# Shaping a minibinder against a HicB family antitoxin

The target, a type II toxin-antitoxin system HicB family antitoxin from unclassified Quinella: MKYVYPAIFRKDKEMKDTWCVEFPDVAGAATYGYSLYEALEMAEDALNGIMVMWEDFKAGKSNLPMNNRIVEPTPIEQVKAEPDEFSTSAFVTLIKADTDAYRKLYLNND

The starting 66-residue minibinder: PSVEEIAGMSNEELDALVYENGGDNPFLQQQFVVDVIDRFEEEGVDASKLKAFKRDLVFRNAEARR

Predicted structure:
Amino acid sequence: MKYVYPAIFRKDKEMKDTWCVEFPDVAGAATYGYSLYEALEMAEDALNGIMVMWEDFKAGKSNLPMNNRIVEPTPIEQVKAEPDEFSTSAFVTLIKADTDAYRKLYLNND
Amino acid sequence: PSVEEIAGMSNEELDALVYENGGDNPFLQQQFVVDVIDRFEEEGVDASKLKAFKRDLVFRNAEARR
Repeated sequence: MKYVYPAIFRKDKEMKDTWCVEFPDVAGAATYGYSLYEALEMAEDALNGIMVMWEDFKAGKSNLPMNNRIVEPTPIEQVKAEPDEFSTSAFVTLIKADTDAYRKLYLNND
Repeated sequence: PSVEEIAGMSNEELDALVYENGGDNPFLQQQFVVDVIDRFEEEGVDASKLKAFKRDLVFRNAEARR
């Protein structure tokens, strides 16, 4: 399936060019990148990975305990992006996922 | 465990609790920590240590995914 979720990017105070990413609507998908470009790549990977797990759980294909911390995407204009105690700046953007493509590349053997 | 029990935990004890609840799965580990932080905030308990622990956990899990 295809998904679009808002993500909050926070620039780390301590590490050069490092960005923390979290998803307000997808608990557990938080990640890091050592550049903005890498943080975008890591965010897409994390979103695909957790949504694959969520799909398998809903379909009864997995016995992994998933909680109900994955909800409908919040409209991007309603997402409040503020720095936390570990960051100097924050912004919000949209991250895409395509779990069918992800399964073919990373979970399926060609 | 209760909020009070978790608030008294060392980082080593928190690591053990996270593994007990999420195993080797980074997404489940992080979901568990988010849930605990939410409980702390709902009960008015200072979550600063857990937020620092969560930051470190996310960093370690991202490194493992590289």

Binder helix 3 lies against target Ala46, Ile50, Met53 and nearby loops. Helix 4 crosses the target strand bearing Tyr32, with contacts extending from Phe86 to Asp45. All structures and effects here are computed predictions, with no binding measurements behind them. Mutated residues always belong to the binder, and their contact partners to the target.

## 1. Positions 35, 38, 51 and 59

What follows from glutamate in place of Asp35 and Lys51, valine in place of Asp38 and tyrosine in place of Phe59? Both aspartates pair with target Arg69, Lys51 grazes Phe86, and Phe59 touches Met15 and Tyr32.

This candidate is predicted to bind far worse than the start, which remains the reference, the best design so far. Both Arg69 salt bridges vanish and the binder shifts, though no single mutation can be blamed.

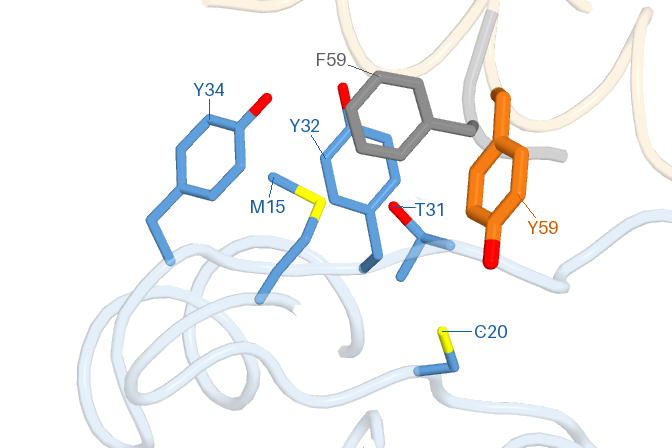
Tyrosine (orange) in place of Phe59 (gray), with target residues including Met15, Cys20 and Tyr32 in blue. In every panel, a dashed line is a polar contact in that particular model; a bond that most other predictions lack is treated as absent in the text.

## 2. Positions 38, 59 and 62

Asp38 pairs with target Arg69, while Phe59 and Ala62 touch Tyr32. What about glutamate, lysine and phenylalanine in their respective places?

The combination is expected to help and becomes the reference. Binder Glu38 has no steady partner and Lys59 keeps Tyr32, while Phe62 spreads across target Tyr32, Gly33, Tyr34, Glu38 and Met42. Its ring plausibly fills space that alanine leaves empty.

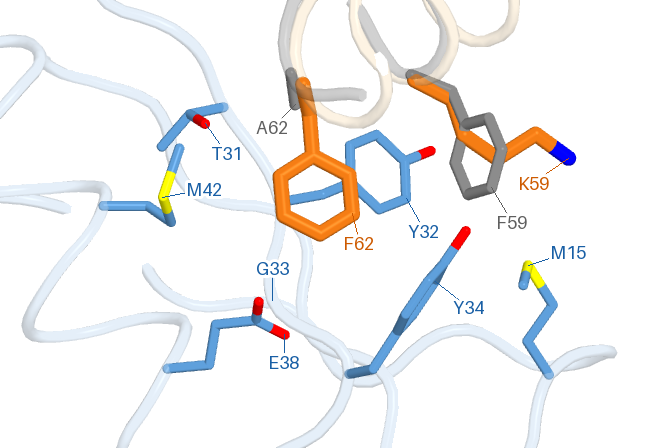
Phenylalanine in place of Ala62 and lysine in place of Phe59, near target Tyr32, Tyr34 and Met42.

## 3. Positions 28, 35, 52 and 65

How does a candidate fare with glutamine in place of Leu28, asparagine in place of Asp35, glutamate in place of Ala52 and methionine in place of Arg65? The originals contact target Met53, Arg69, Phe86 and Asp45, respectively.

It is predicted to bind worse. Gln28 keeps leucine's partners, but Glu52 leaves Phe86, and the neutral residues at 35 and 65 give up salt bridges. These losses may add up.

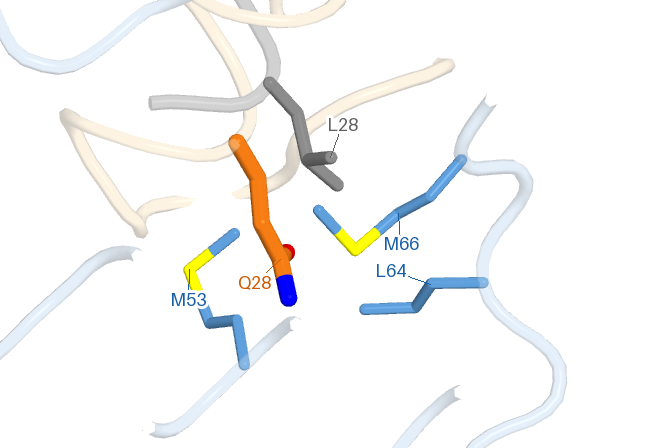
Glutamine in place of Leu28, beside target Met53, Leu64 and Met66.

## 4. Position 58

Val58 rests on target Ala30, Thr31 and Tyr32. Does isoleucine in its place matter?

Predicted binding is about the same, so valine stays. Isoleucine meets the same residues, its extra carbon apparently adding little.

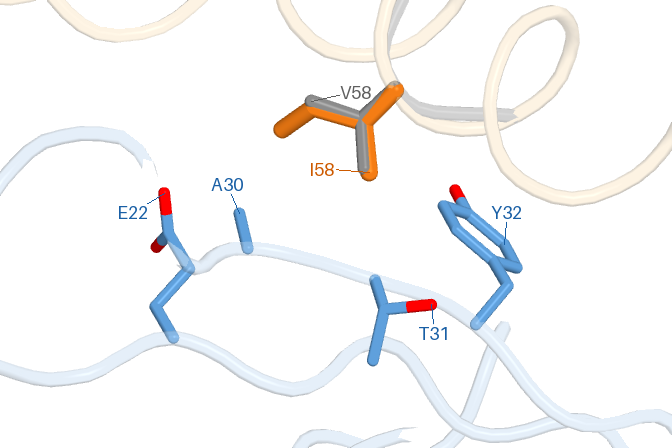
Isoleucine in place of Val58, near target Ala30, Thr31 and Tyr32.

## 5. Positions 32, 55, 62 and 65

What about leucine in place of Phe32, alanine in place of Arg55, glutamine in place of Phe62 and histidine in place of Arg65? Phe32 lacks steady contacts, Phe62 covers the target's Tyr32–Met42 patch, and the arginines pair with Asp12 and Asp45.

These mutations are expected to hurt greatly. Leu32, Ala55 and His65 have no steady partners, and Gln62 hydrogen-bonds to Thr31 but covers less surface. Lost packing and charge pairing probably both contribute.

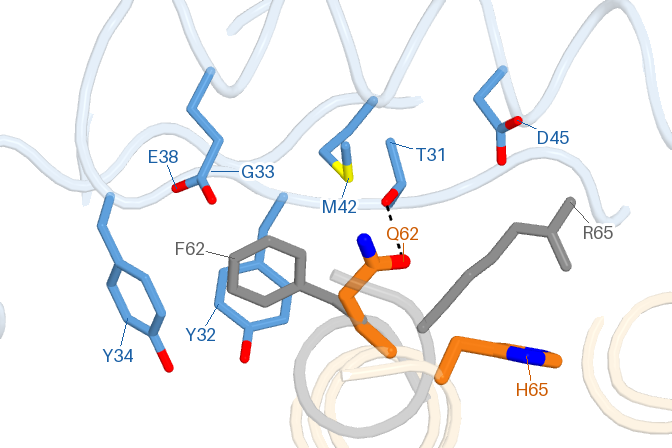
Glutamine in place of Phe62 and histidine in place of Arg65, near target Thr31, Met42 and Asp45.

## 6. Position 54

Lys54 forms a salt bridge with target Glu22. What does asparagine in its place do?

Little change is expected, and the reference stands. The bridge disappears, suggesting that it contributes little.

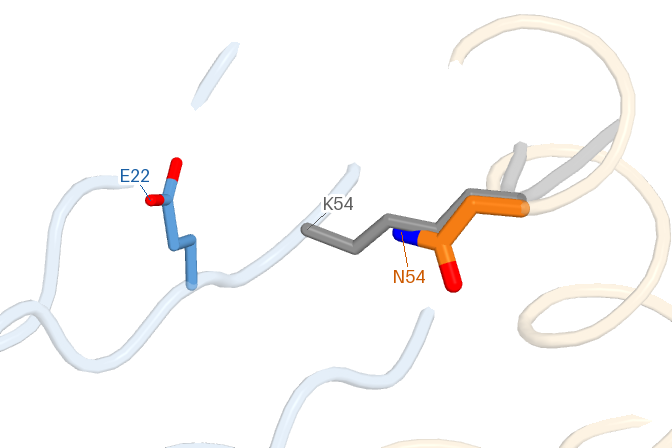
Asparagine in place of Lys54, with target Glu22.

## 7. Position 65

Arg65 touches target Met42, pairs with Asp45 and hydrogen-bonds to Tyr102. How does lysine fare in its place?

It is predicted to bind similarly, and arginine stays. Lysine loses Tyr102 but keeps Met42 and Asp45, so a long, positive side chain seems sufficient.

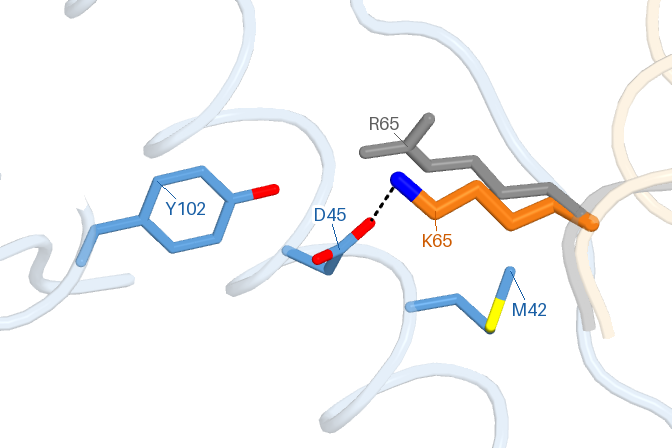
Lysine in place of Arg65, near target Met42, Asp45 and Tyr102.

## 8. Position 61

Asn61 has no lasting target contact. What happens with glutamine in its place?

The candidate is predicted to bind better and becomes the reference. Gln61 also lacks a partner. Elsewhere, binder Gln30 settles against target Ala30 while some other contacts fade, which does not clearly explain the gain.

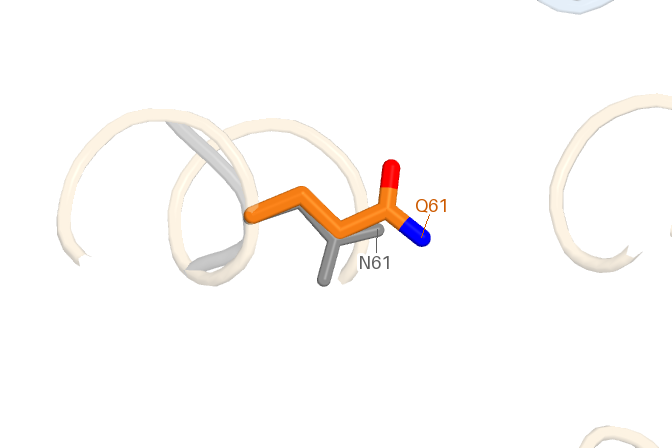
Glutamine in place of Asn61, with no target residue close enough to show.

## 9. Positions 35, 62 and 63

What comes of valine in place of Asp35, arginine in place of Phe62 and serine in place of Glu63? Asp35 engages target Asn67 and Arg69, Phe62 covers the Tyr32–Met42 patch, and Glu63 hydrogen-bonds to Tyr34.

Far worse binding is predicted. Arg62 pairs with target Glu38, but Val35 loses the polar links, Ser63 releases Tyr34, and binder Arg65 leaves Asp45. The new salt bridge apparently cannot compensate.

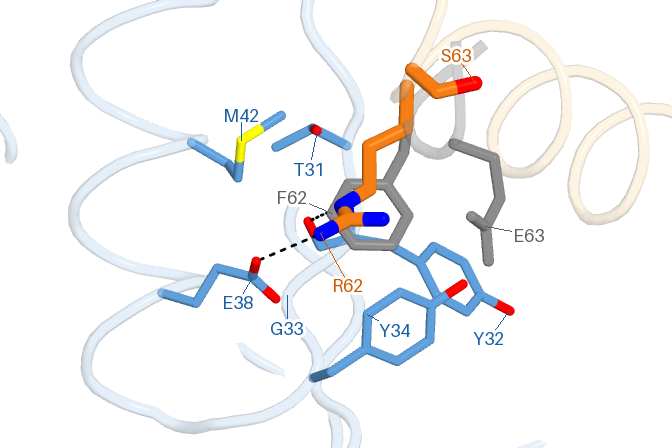
Arginine in place of Phe62 and serine in place of Glu63, near target Tyr32, Tyr34 and Glu38.

## 10. Positions 59, 63, 65 and 66

Lys59 touches target Met15 and Tyr32, Glu63 bonds to Tyr34, Arg65 pairs with Asp45, and Arg66 with target Glu38. What if leucine, valine, histidine and tyrosine take their respective places?

Together they are expected to hurt. Leu59 keeps lysine's partners, but Val63 only grazes Tyr34, and His65 and Tyr66 touch the target without salt bridges. The missing polar links are a likely cause.

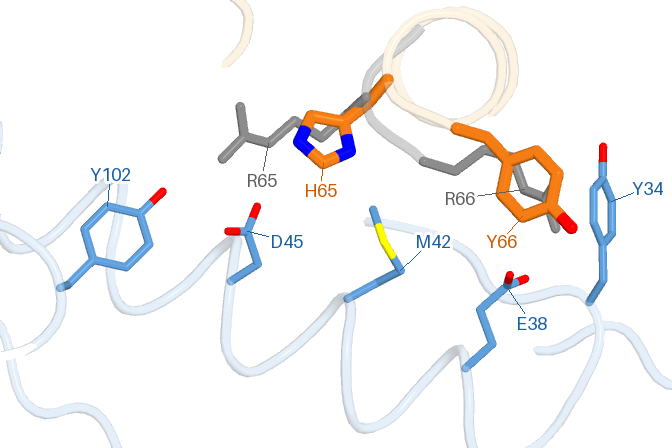
Tyrosine in place of Arg66 and histidine in place of Arg65, near target Tyr34, Glu38 and Asp45.

## 11. Position 35

Asp35 hydrogen-bonds to target Asn67 and pairs with Arg69. What does asparagine in its place do alone?

Predicted binding hardly changes, and aspartate stays. Asn35 only brushes those residues, suggesting that their bonds are dispensable and that candidate 3's decline involves its other mutations.

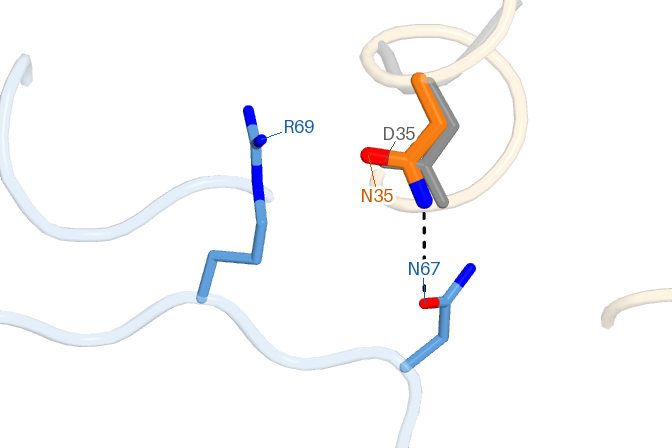
Asparagine in place of Asp35, beside target Asn67 and Arg69.

## 12. Positions 27, 30 and 63

How about methionine in place of Phe27, arginine in place of Gln30 and tyrosine in place of Glu63? Phe27 lies on target Ala46, Gly49, Ile50 and Met53, Gln30 bonds to Ala30's backbone, and Glu63 to Tyr34.

This set is expected to hurt severely. The binder cannot be placed reliably, so its new contacts are unknown. Losing a flat ring over Gly49 or crowding the backbone with arginine might be responsible.

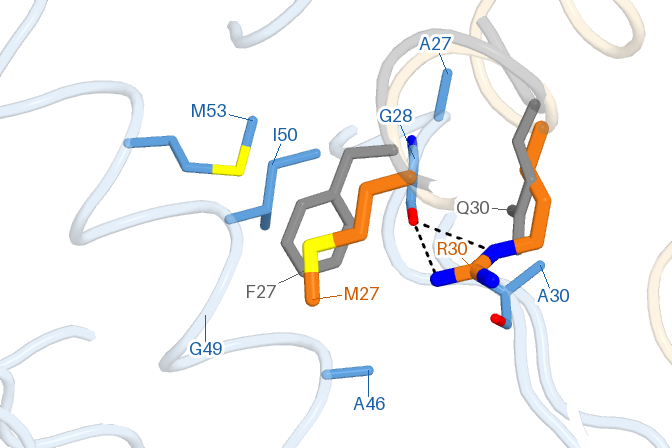
Methionine in place of Phe27 and arginine in place of Gln30, with target Ala30, Gly49 and Met53.

## 13. Positions 55, 62, 65 and 66

What results from isoleucine in place of Arg55, histidine in place of Arg65 and tyrosine in place of both Phe62 and Arg66? The arginines pair with target Asp12, Asp45 and Glu38, and Phe62 covers the Tyr32–Met42 patch.

The candidate is predicted to bind far worse. Tyr62 keeps the ring's contacts and adds a hydrogen bond to target Glu38, so the arginines' lost salt bridges seem the likelier cause.

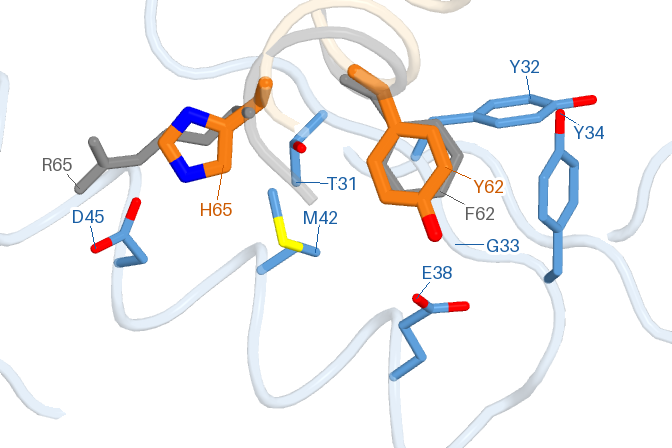
Tyrosine in place of Phe62 and histidine in place of Arg65, near target Glu38, Met42 and Asp45.

## 14. Positions 22, 36, 54 and 59

What about alanine in place of Gly22, histidine in place of Lys54 and leucine in place of both Val36 and Lys59? In the reference, only Lys59 among these steadily touches the target, at Met15 and Tyr32.

The mutations are expected to help, and all enter the reference. Leu59 keeps those partners, the others gain none, and binder Leu28 regains target Met53. Leucine may suit its nonpolar neighbors, and Ala22 and Leu36 may steady their helices, but the effects cannot be separated.

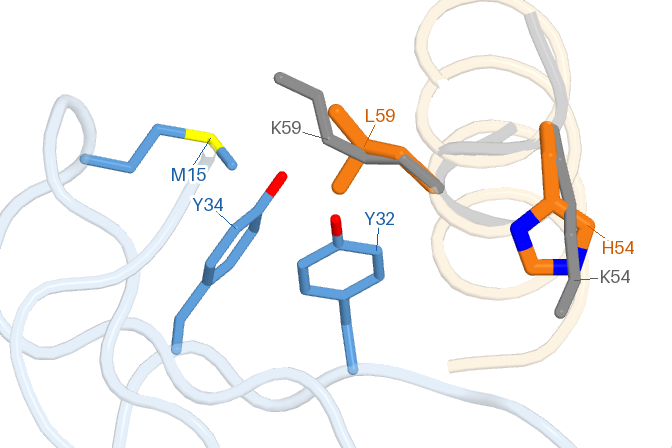
Leucine in place of Lys59 and histidine in place of Lys54, with target Met15, Tyr32 and Tyr34.

## 15. Positions 28, 30 and 62

What follows from phenylalanine in place of Leu28 and Gln30, with methionine in place of Phe62? The originals meet target Met53 and Leu64, Ala30's backbone, and the Tyr32–Met42 patch, respectively.

Binding is predicted to be far worse. Phe28 retains Met53 and Leu64, but Phe30 loses the backbone hydrogen bond and Met62 misses target Gly33, Tyr34 and Glu38. Nonpolar character alone seems insufficient.

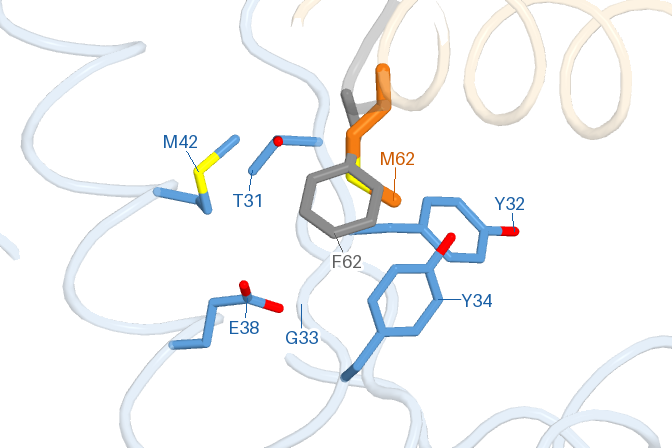
Methionine in place of Phe62, near target Thr31, Tyr32 and Met42.

## 16. Position 51

Lys51 leans against target Phe86. Does glutamate in its place matter?

The mutation is expected to be roughly neutral, and lysine stays. Glu51 and binder Ala52 both leave Phe86, suggesting that these contacts are minor.

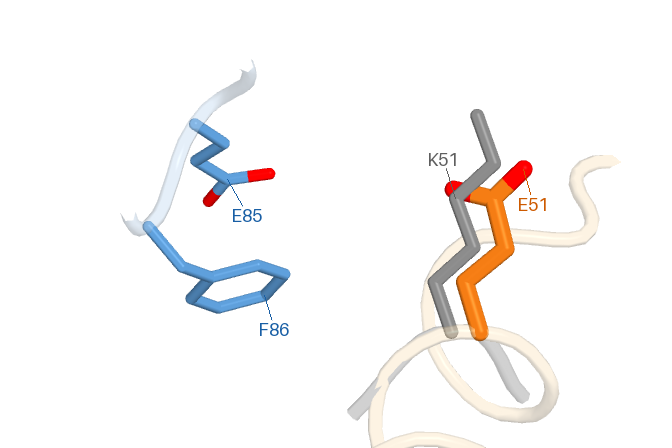
Glutamate in place of Lys51, near target Glu85 and Phe86.

## The resulting design

Candidate 14 is the best overall and is predicted to bind far better than the start. It carries Ala22, Leu36, Glu38, His54, Leu59, Gln61 and Phe62.

Its sequence: PSVEEIAGMSNEELDALVYENAGDNPFLQQQFVVDLIERFEEEGVDASKLKAFHRDLVLRQFEARR

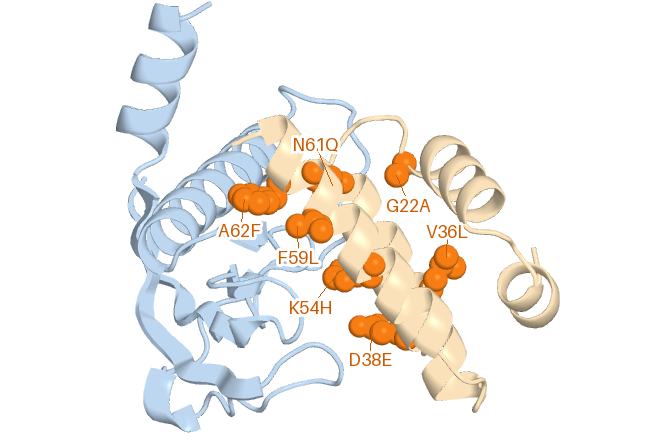
The final complex, with the target pale blue, the binder pale orange and side chains that differ from the start as orange spheres.

## What this target wants

On binder helix 4, the predictions favor an aromatic ring at 62 over the target's Tyr32–Met42 patch, with nonpolar side chains at 58 and 59. Around these, they favor long, positive residues at 55, 65 and 66, facing target Asp12, Asp45 and Glu38, and glutamate at 63, bonding to Tyr34. Glutamine at 61 is expected to help without steady contact.

On helix 3, the favored designs keep Phe27 and Leu28 against the nonpolar surface around target Met53, and Gln30 bonded to the target backbone. Positions 35, 51 and 54 tolerate the single mutations tried.

The predictions argue against removing several of the arginines together, or trading away the rings at 27 and 62 or the hydrogen bond at 30. These warnings come from combined mutations, so each position's share remains an inference.